A glutamate on one strand of the target, with aspartates in neighboring loops, gives this site a distinctly acidic patch beside a stretch of leucines and valines. The target is a bacterial lactonase family protein, possibly just one domain of it, and the binder is a 114-residue nanobody. Every structure here is a model, and every effect on binding is predicted from those models rather than measured.

Target sequence: MTISDADARPRAVLGYLPDGTTNLVFADAQGTSRAVVGVEPDGSTHALFSDRAGKIRTLVGVGADGVPSVSVLNENQGGGSPEAP

Starting nanobody: QVQLVESGGGLVQAGGSLRLSCAASGSTQDPYYMGWYRQAPGKQRELVAAIRFDGSTNYADSVKGRFTLSRDNAKNTVYLQMNSLKPEDTAVYYCNVQLLLEYWGQGTQVTVSS

Backbone model:
């Protein structure tokens, strides 16, 4: 299912992937994926937010084992090596 | 624009191994979901393995214990190590990533001879 803006640009897509994942993806007006929320086939959950370049900066969820997780990433950590302490 | 570059397919004898790779380039975006699907002649495309940004995986039952999927988030590249290959693993293997829309690779042939 796709929701589009007045210029027919896709802004939200509800996906049912062949592996059984269901998630909702929101894009900004430039078509960059900015927010995702969903459920995996093993029952785990995810919610994430990306910056304007599409780099993941916040990732939260609850694993299939019930263990919650929260990750906050710097712009260098999402696609590269983290800075050493 | 996103480009998917697949490599590693080929012909191998039963019991052998292959390593497939797929690189997502042409975009700064991090795909949350990357995976491999396969399609044998006359059959529907099916999941082989998928991996999330946090490294967690989902495998088809038919490949569990034989295939291992990993990803390099710095390169947005996914790797499928295929061990103990069987003739029934013969298919075209397609890389898939999800951003706002789904992107698919052109496919790479894997043929497992007995």
């Amino acid at each position: 299912m796709t929701i589009s803006d007045a210029d027919a640009r896709p802004r939200a897509v509800l996906g049912y992937l062949p592996d059984g994942t269901t998630n909702l993806v929101f894009a900004d007006a430039q078509g960059t994926s900015r927010a995702v929320v969903g459920v995996e086939p093993d029952g785990s959950t995810h919610a994430l937010f990306s910056d304007r370049a599409g780099k993941i900066r916040t990732l939260v969820g609850v694993g299939a084992d019930g263990v919650p997780s929260v990750s906050v990433l710097n712009e260098n950590q999402g696609g590269g090596s983290p800075e050493a302490p | 624009q996103v480009q998917l570059v697949e490599s590693g397919g080929g012909l191998v004898q039963a019991g052998g191994s292959l390593r497939l790779s797929c690189a997502a380039s042409g975009s700064t975006q991090d795909p949350y979901y990357m995976g491999w699907y396969r399609q044998a002649p006359g059959k529907q495309r099916e999941l082989v393995a998928a991996i999330r940004f946090d490294g967690s995986t989902n495998y088809a039952d038919s490949v569990k214990g034989r295939f291992t999927l990993s990803r390099d988030n710095a390169k947005n590249t996914v790797y499928l190590q295929m061990n103990s290959l069987k003739p029934e693993d013969t298919a075209v293997y397609y890389c898939n990533v999800q951003l706002l829309l789904e992107y698919w690779g052109q496919g790479t042939q894997v043929t497992v001879s007995s």

Numbering runs sequentially along each chain, not by an antibody scheme. In the starting model, CDR1 residues T28, Q29 and D30 lie along the target's A53 to I56 loop and its T32 and S33. In CDR2, R52 pairs with that glutamate, the target's E40, while F53 rests against target residues I56, L73 and G78. From CDR3, L100 covers the target's P10, V13, V25 and A27. Each mutant is built from, and compared with, the best design so far, called the incumbent.

The first mutant, D54→S with S56→K in CDR2, is a better predicted binder. S56 had no steady partner, whereas K56 forms salt bridges with the target's E40 and D42 and a hydrogen bond to its S44. Position 54 stays peripheral, grazing target L59, and the binder's R52 gains a salt bridge to target D19. Adding positive charge and removing negative charge plausibly both suit this acidic patch, though their effects cannot be separated. Both mutations are carried forward.

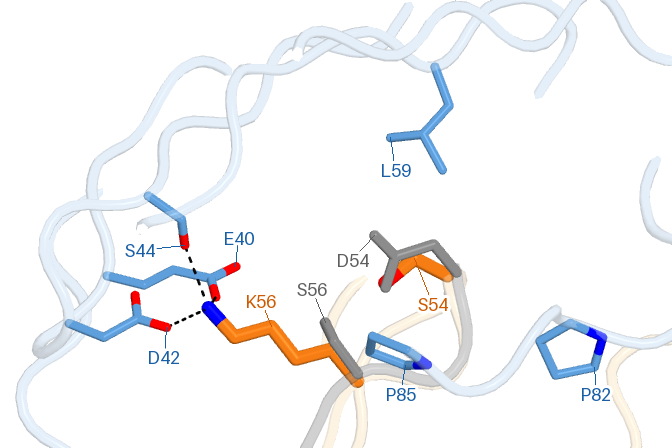
S56→K and D54→S near the target's E40, D42, S44 and L59, with old side chains gray, new ones orange and target residues blue. The close-ups each come from a single predicted structure, whose polar contacts are dashed; the text follows the consensus of the predictions, so the two can differ.

T28→D with Q29→E in CDR1 leaves predicted binding about the same. D28 keeps a main-chain hydrogen bond to the target's K55 but loses threonine's bond to the backbone of target A53. E29 preserves the glutamine's contacts and adds a hydrogen bond to target S33, whose reach now includes the binder's L100 backbone too. Gains and losses may cancel, and the incumbent stays.

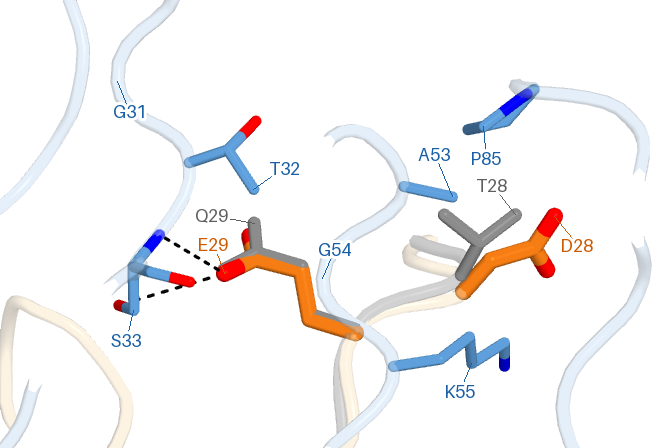
Q29→E and T28→D beside the target's T32, S33, A53 and K55.

The calculation is also indifferent to Q29→M, R52→K and L101→F together. M29 lies against the target's T32, S33 and G54 but gives up the hydrogen bond to the S33 backbone. K52 retains the salt bridges to target D19 and E40, though not the hydrogen bond to T21, suggesting that charge is the essential feature here. F101 reaches the target's P10 and V13 as the binder's L100 leaves P10. None is kept.

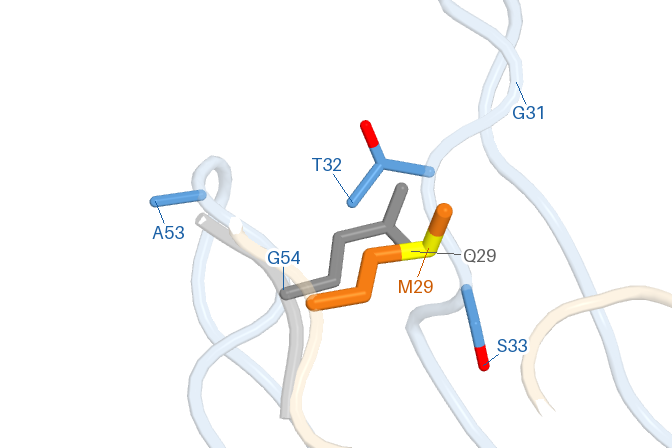
Q29→M among the target's T32, S33 and G54.

With Y32→D and Y33→P in CDR1, the nanobody is predicted to bind more tightly. Y32 had hydrogen-bonded to the target's E40 and H46 and leaned on L48; D32 retains only L48. P33 still meets target L17 but no longer D19. These losses do not explain the gain. However, the binder's R52 now hydrogen-bonds to target H46, and its A74 makes a backbone bond with target G79, so smaller residues may let the nanobody settle differently. Proline may also stiffen the loop. This mutant becomes the incumbent.

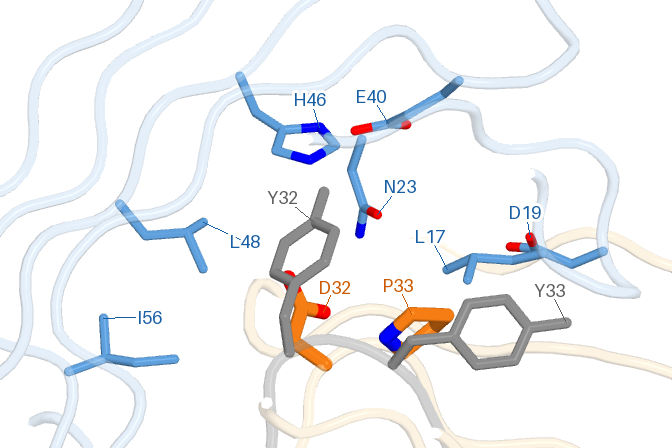
Y32→D and Y33→P near the target's L17, D19, E40, H46 and L48.

Combining Q29→Y, L100→E and E102→W is computed to be strongly unfavorable. L100 had covered the target's nonpolar P10, V13, V25 and A27, but E100 only skims that surface, which offers a carboxylate little in return for shedding water. Y29 loses target T32 and the S33 backbone bond, keeping G54. W102 adds target L17 to its contact with P18. The leucine's loss is a likely cause, though not an isolated one.

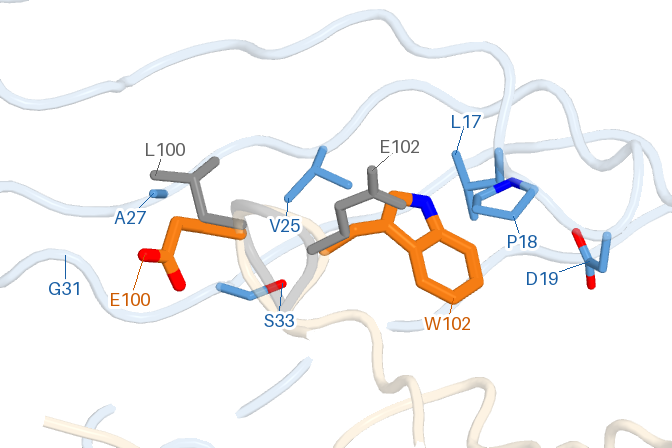
L100→E and E102→W with the target's V25, A27, L17 and P18.

Q29→E, Q98→E and L101→Y are together favored by the calculation. E29 keeps the target's T32, G54 and S33 backbone, and adds a main-chain hydrogen bond with target A53. In CDR3, E98 sits against target L17 as glutamine did, and Y101 brushes target P10 instead of V13. The new bond may help, but E29 brought no gain alongside D28, and some nonpolar contacts fade here, so the source of the improvement is uncertain. All three mutations join the incumbent.

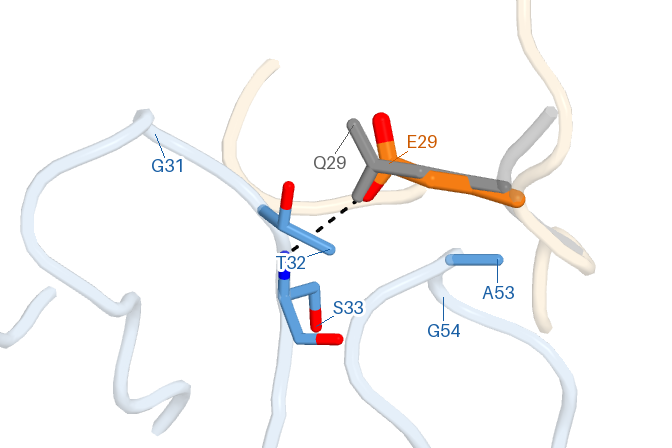
Q29→E beside the target's T32, S33, A53 and G54.

The mutant carrying T28→R, S54→R and L100→I is a much poorer predicted binder. The model cannot place it reliably, so only the old contacts offer clues. Arginine replaces a small threonine fitted against the target's A53, close to its positive K55, and isoleucine branches differently from the leucine on target V13, V25 and A27. Either could disturb the fit, as could a long side chain at the previously peripheral position 54.

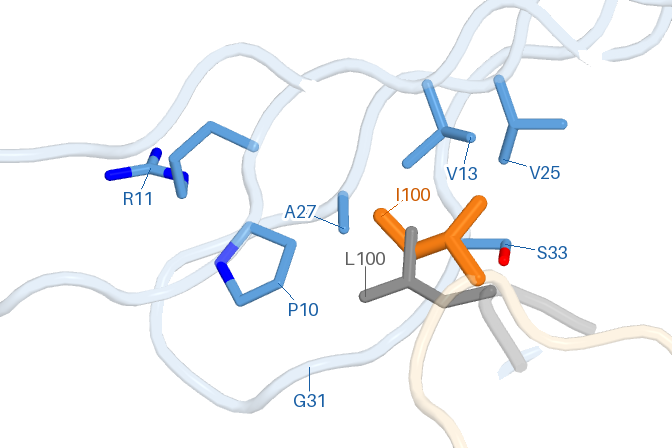
L100→I with the target's V13, V25 and A27.

T28→L plus E29→Y is predicted to bind far more weakly. Leucine has no hydroxyl for the target's A53 backbone and makes only glancing contact with that loop. Y29 hydrogen-bonds to target G31 and T32 but surrenders the bonds to the S33 and A53 backbones, and the binder's D30 loses its salt bridge to target K55. The larger pair seems to loosen the whole CDR1 network.

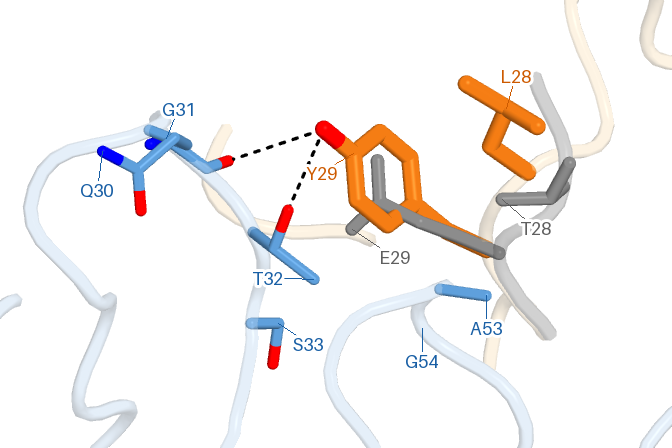
E29→Y and T28→L near the target's G31, T32, S33 and A53.

The calculation strongly disfavors P33→I, F53→Y and E98→D, and finds no dependable binding geometry. F53 had nestled against the target's I56, L73 and G78, where an added hydroxyl might lack room or a partner. P33 lay at the fringe of target L17 and D19, and E98 touched L17, which a shorter aspartate might miss. Any of the three could be responsible.

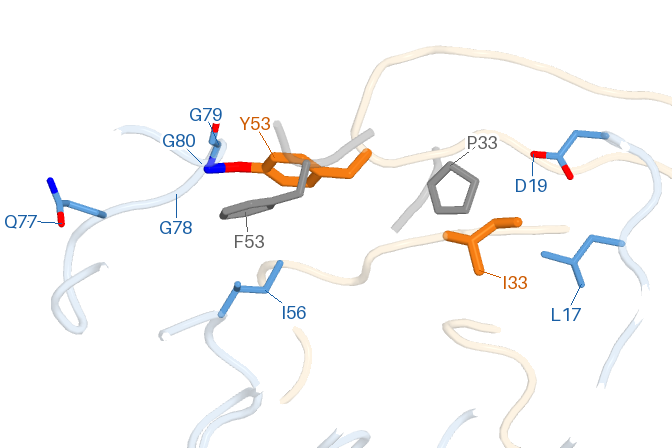
F53→Y and P33→I with the target's I56, G78, L17 and D19.

A50→S, N96→A and Y101→R make a far poorer predicted binder. The original residues only grazed the target's D19, P18 and P10, respectively, and their replacements hold no steady contact. Yet the nanobody shifts, breaking the hydrogen bonds from its R52 to target T21 and from its K56 to target S44. Residues with little direct contact may still help position those that grip.

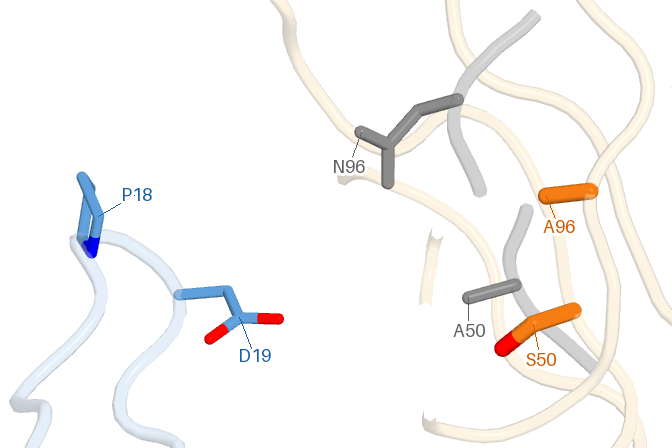
A50→S and N96→A near the target's P18 and D19.

T28→G with L99→F is computed to be unfavorable. Glycine keeps the main-chain bond to the target's K55 but has no side chain to meet A53, and the binder's E29 loses its own A53 bond. F99 trades a faint touch on target V25 for one on S33. The weakened hold on A53 is the likelier explanation, and the incumbent stands.

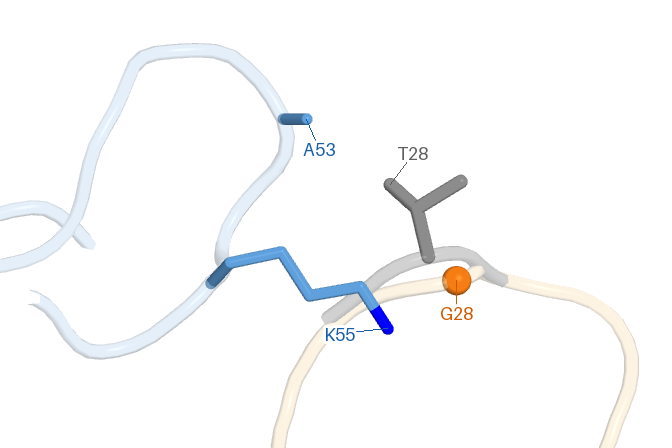
T28→G beside the target's A53 and K55.

Predicted binding is much weaker for D32→F, N58→W and N96→V, with no trustworthy model of the complex. D32 had touched the target's L48, N58 the edge of its D19 and P41, and N96 the edge of its P18. All three replacements are more hydrophobic, and tryptophan may be too bulky beside the acidic patch, but the old contacts single out no cause.

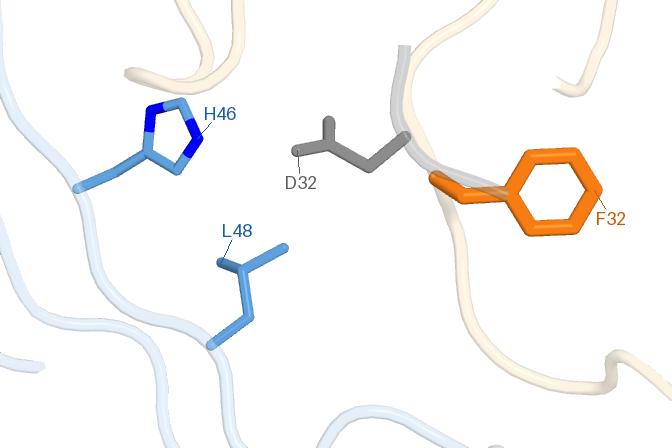
D32→F, laid onto the incumbent's pose, with the target's H46 and L48.

D32→Y paired with R52→Y is heavily disfavored by the calculation, and its position on the target is unresolved. R52 had linked the target's D19, E40, T21 and H46, and a neutral tyrosine cannot reproduce its salt bridges. Since the starting design accommodated Y32, the lost charge is the stronger suspect, although restoring tyrosine may also undo part of the earlier gain.

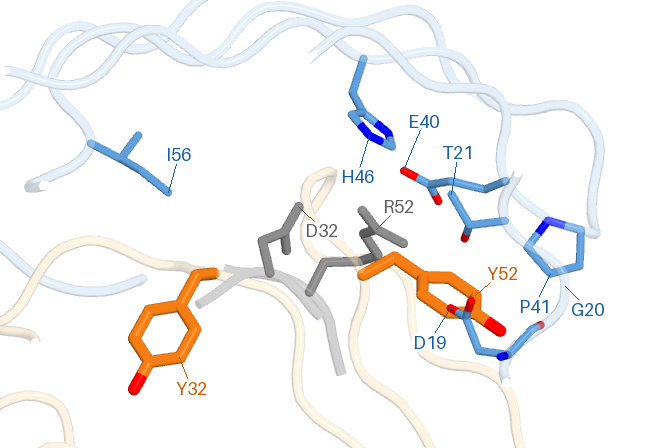
R52→Y and D32→Y, laid onto the incumbent's pose, near the target's D19, T21, E40 and H46.

For E29→Y, K56→R and E98→F, the computed effect is very unfavorable, and no convincing complex emerges. Arginine preserves the charge that K56 offered the target's E40 and D42, though with a different shape, while phenylalanine replaces the glutamate against target L17. Y29 has already coincided with lost bonding to the target's S33 backbone, so this result says little about arginine itself.

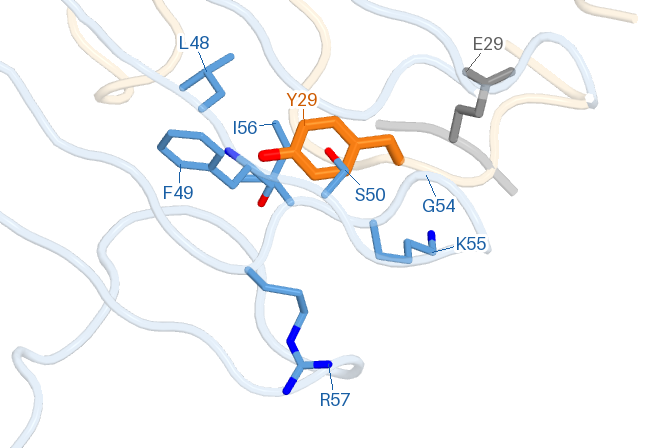
E29→Y, laid onto the incumbent's pose, near the target's G54, K55 and I56.

F53→R with L100→Y gives a much poorer predicted binder, which the model cannot seat with confidence. Both mutations alter nonpolar contacts: a charge replaces the ring against the target's I56 and L73, and a larger, hydroxyl-bearing ring replaces the leucine on its V13, V25 and A27. Disturbing both patches probably leaves too little to anchor the nanobody.

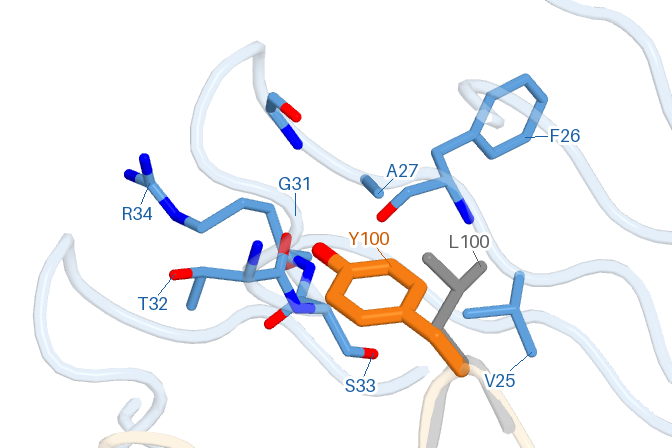
L100→Y, laid onto the incumbent's pose, with the target's V25, A27 and S33.

The mutant with R52→Q, L99→Y and L100→F is predicted to bind much more weakly. F100 still covers the target's V13, V25 and A27 and adds P10, while Y99 has no steady partner. Q52 hydrogen-bonds to target D19 and touches E40 but cannot form salt bridges. The nanobody shifts, and its K56 lets go of target S44. As lysine was tolerated at 52, the missing charge is again a reasonable explanation.

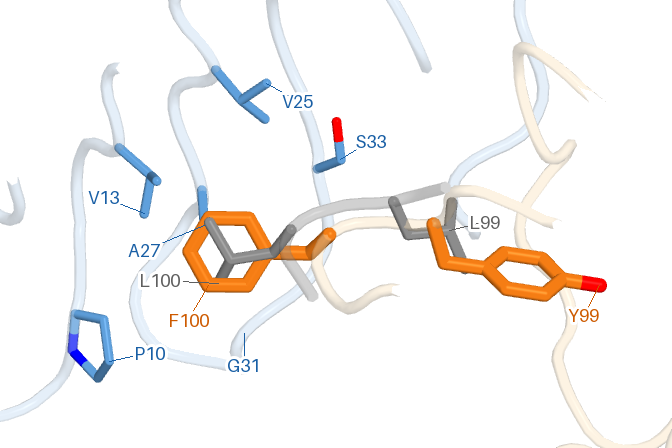
L100→F and L99→Y with the target's P10, V13, V25 and A27.

D32→Y, S54→N and K56→N prove strongly unfavorable in the calculation, leaving the binding mode undetermined. Asparagine is shorter than lysine and uncharged, so it cannot maintain the salt bridges to the target's E40 and D42. That loss, with tyrosine replacing the aspartate beside target L48, largely reverses features of earlier improvements. Position 54 had only skimmed target L59.

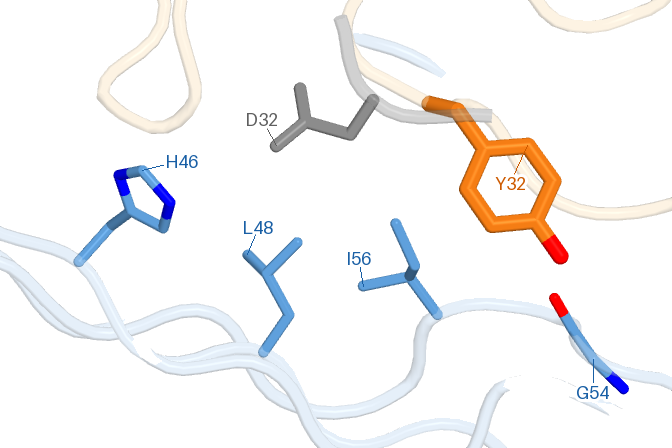
D32→Y, laid onto the incumbent's pose, beside the target's H46 and L48.

F53→L together with E98→V is disfavored by a wide margin in the calculation. L53 keeps the target's I56 but no longer reaches L73 or G78, whereas V98 retains the contact with target L17. Small gains by the binder's L100 and E102, on target P10 and P18, do not compensate. The patch seems to need the breadth of a phenyl ring, although V98 may contribute to the loss.

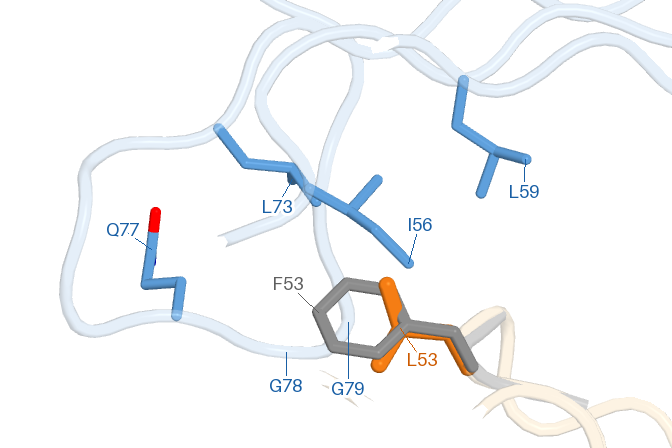
F53→L among the target's I56, L73 and G78.

T28→W with R52→H is a far poorer predicted binder and yields no reliable placement. Tryptophan is much bulkier than the threonine that hydrogen-bonded to the target's A53 backbone. Histidine is shorter than arginine and mostly neutral near physiological pH, so it is unlikely to bridge target D19 and E40.

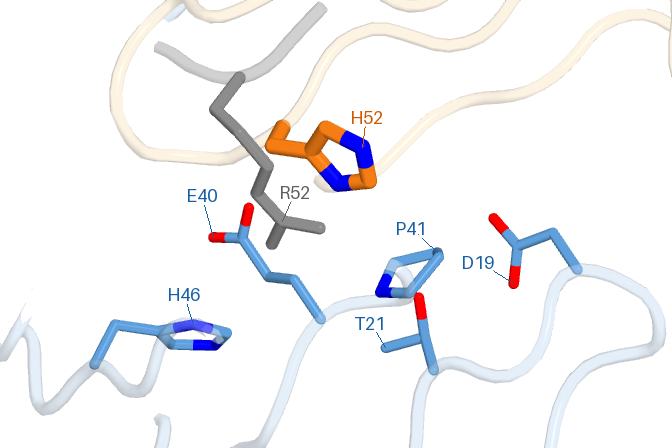
R52→H near the target's D19, T21, E40 and H46.

The best design overall is therefore the incumbent carrying Q29→E, Y32→D, Y33→P, D54→S, S56→K, Q98→E and L101→Y. It is a far better predicted binder than the starting nanobody, and its interface is modelled with confidence.

Final sequence: QVQLVESGGGLVQAGGSLRLSCAASGSTEDPDPMGWYRQAPGKQRELVAAIRFSGKTNYADSVKGRFTLSRDNAKNTVYLQMNSLKPEDTAVYYCNVELLYEYWGQGTQVTVSS

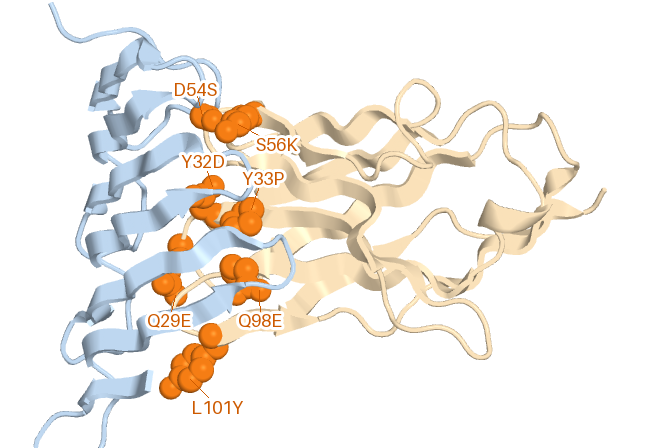
The final complex, with the target pale blue, the binder pale orange and side chains that differ from the start as orange spheres.

Because mutations always came in groups, the preference at any single position remains an inference. The predictions favor positive charge facing the target's D19, E40 and D42, supplied by the binder's R52 (lysine appears tolerable) and K56. They favor nonpolar side chains on either side: F53 spanning the target's I56, L73 and G78, and L100 covering its V13, V25 and A27. In CDR1, they favor a small, hydrogen-bonding T28, glutamate or glutamine at 29, and the never-varied D30, which together hold the target's A53 to I56 loop and S33, followed by the compact D32 and P33. Framework residues Y37 and W104 complete the modelled interface at the target's P18. The changes to avoid, on these predictions, are removing the charge at 52 or 56, putting charge at 53 or 100, shrinking F53, and crowding 28 or 29 with bulky residues such as tryptophan or tyrosine.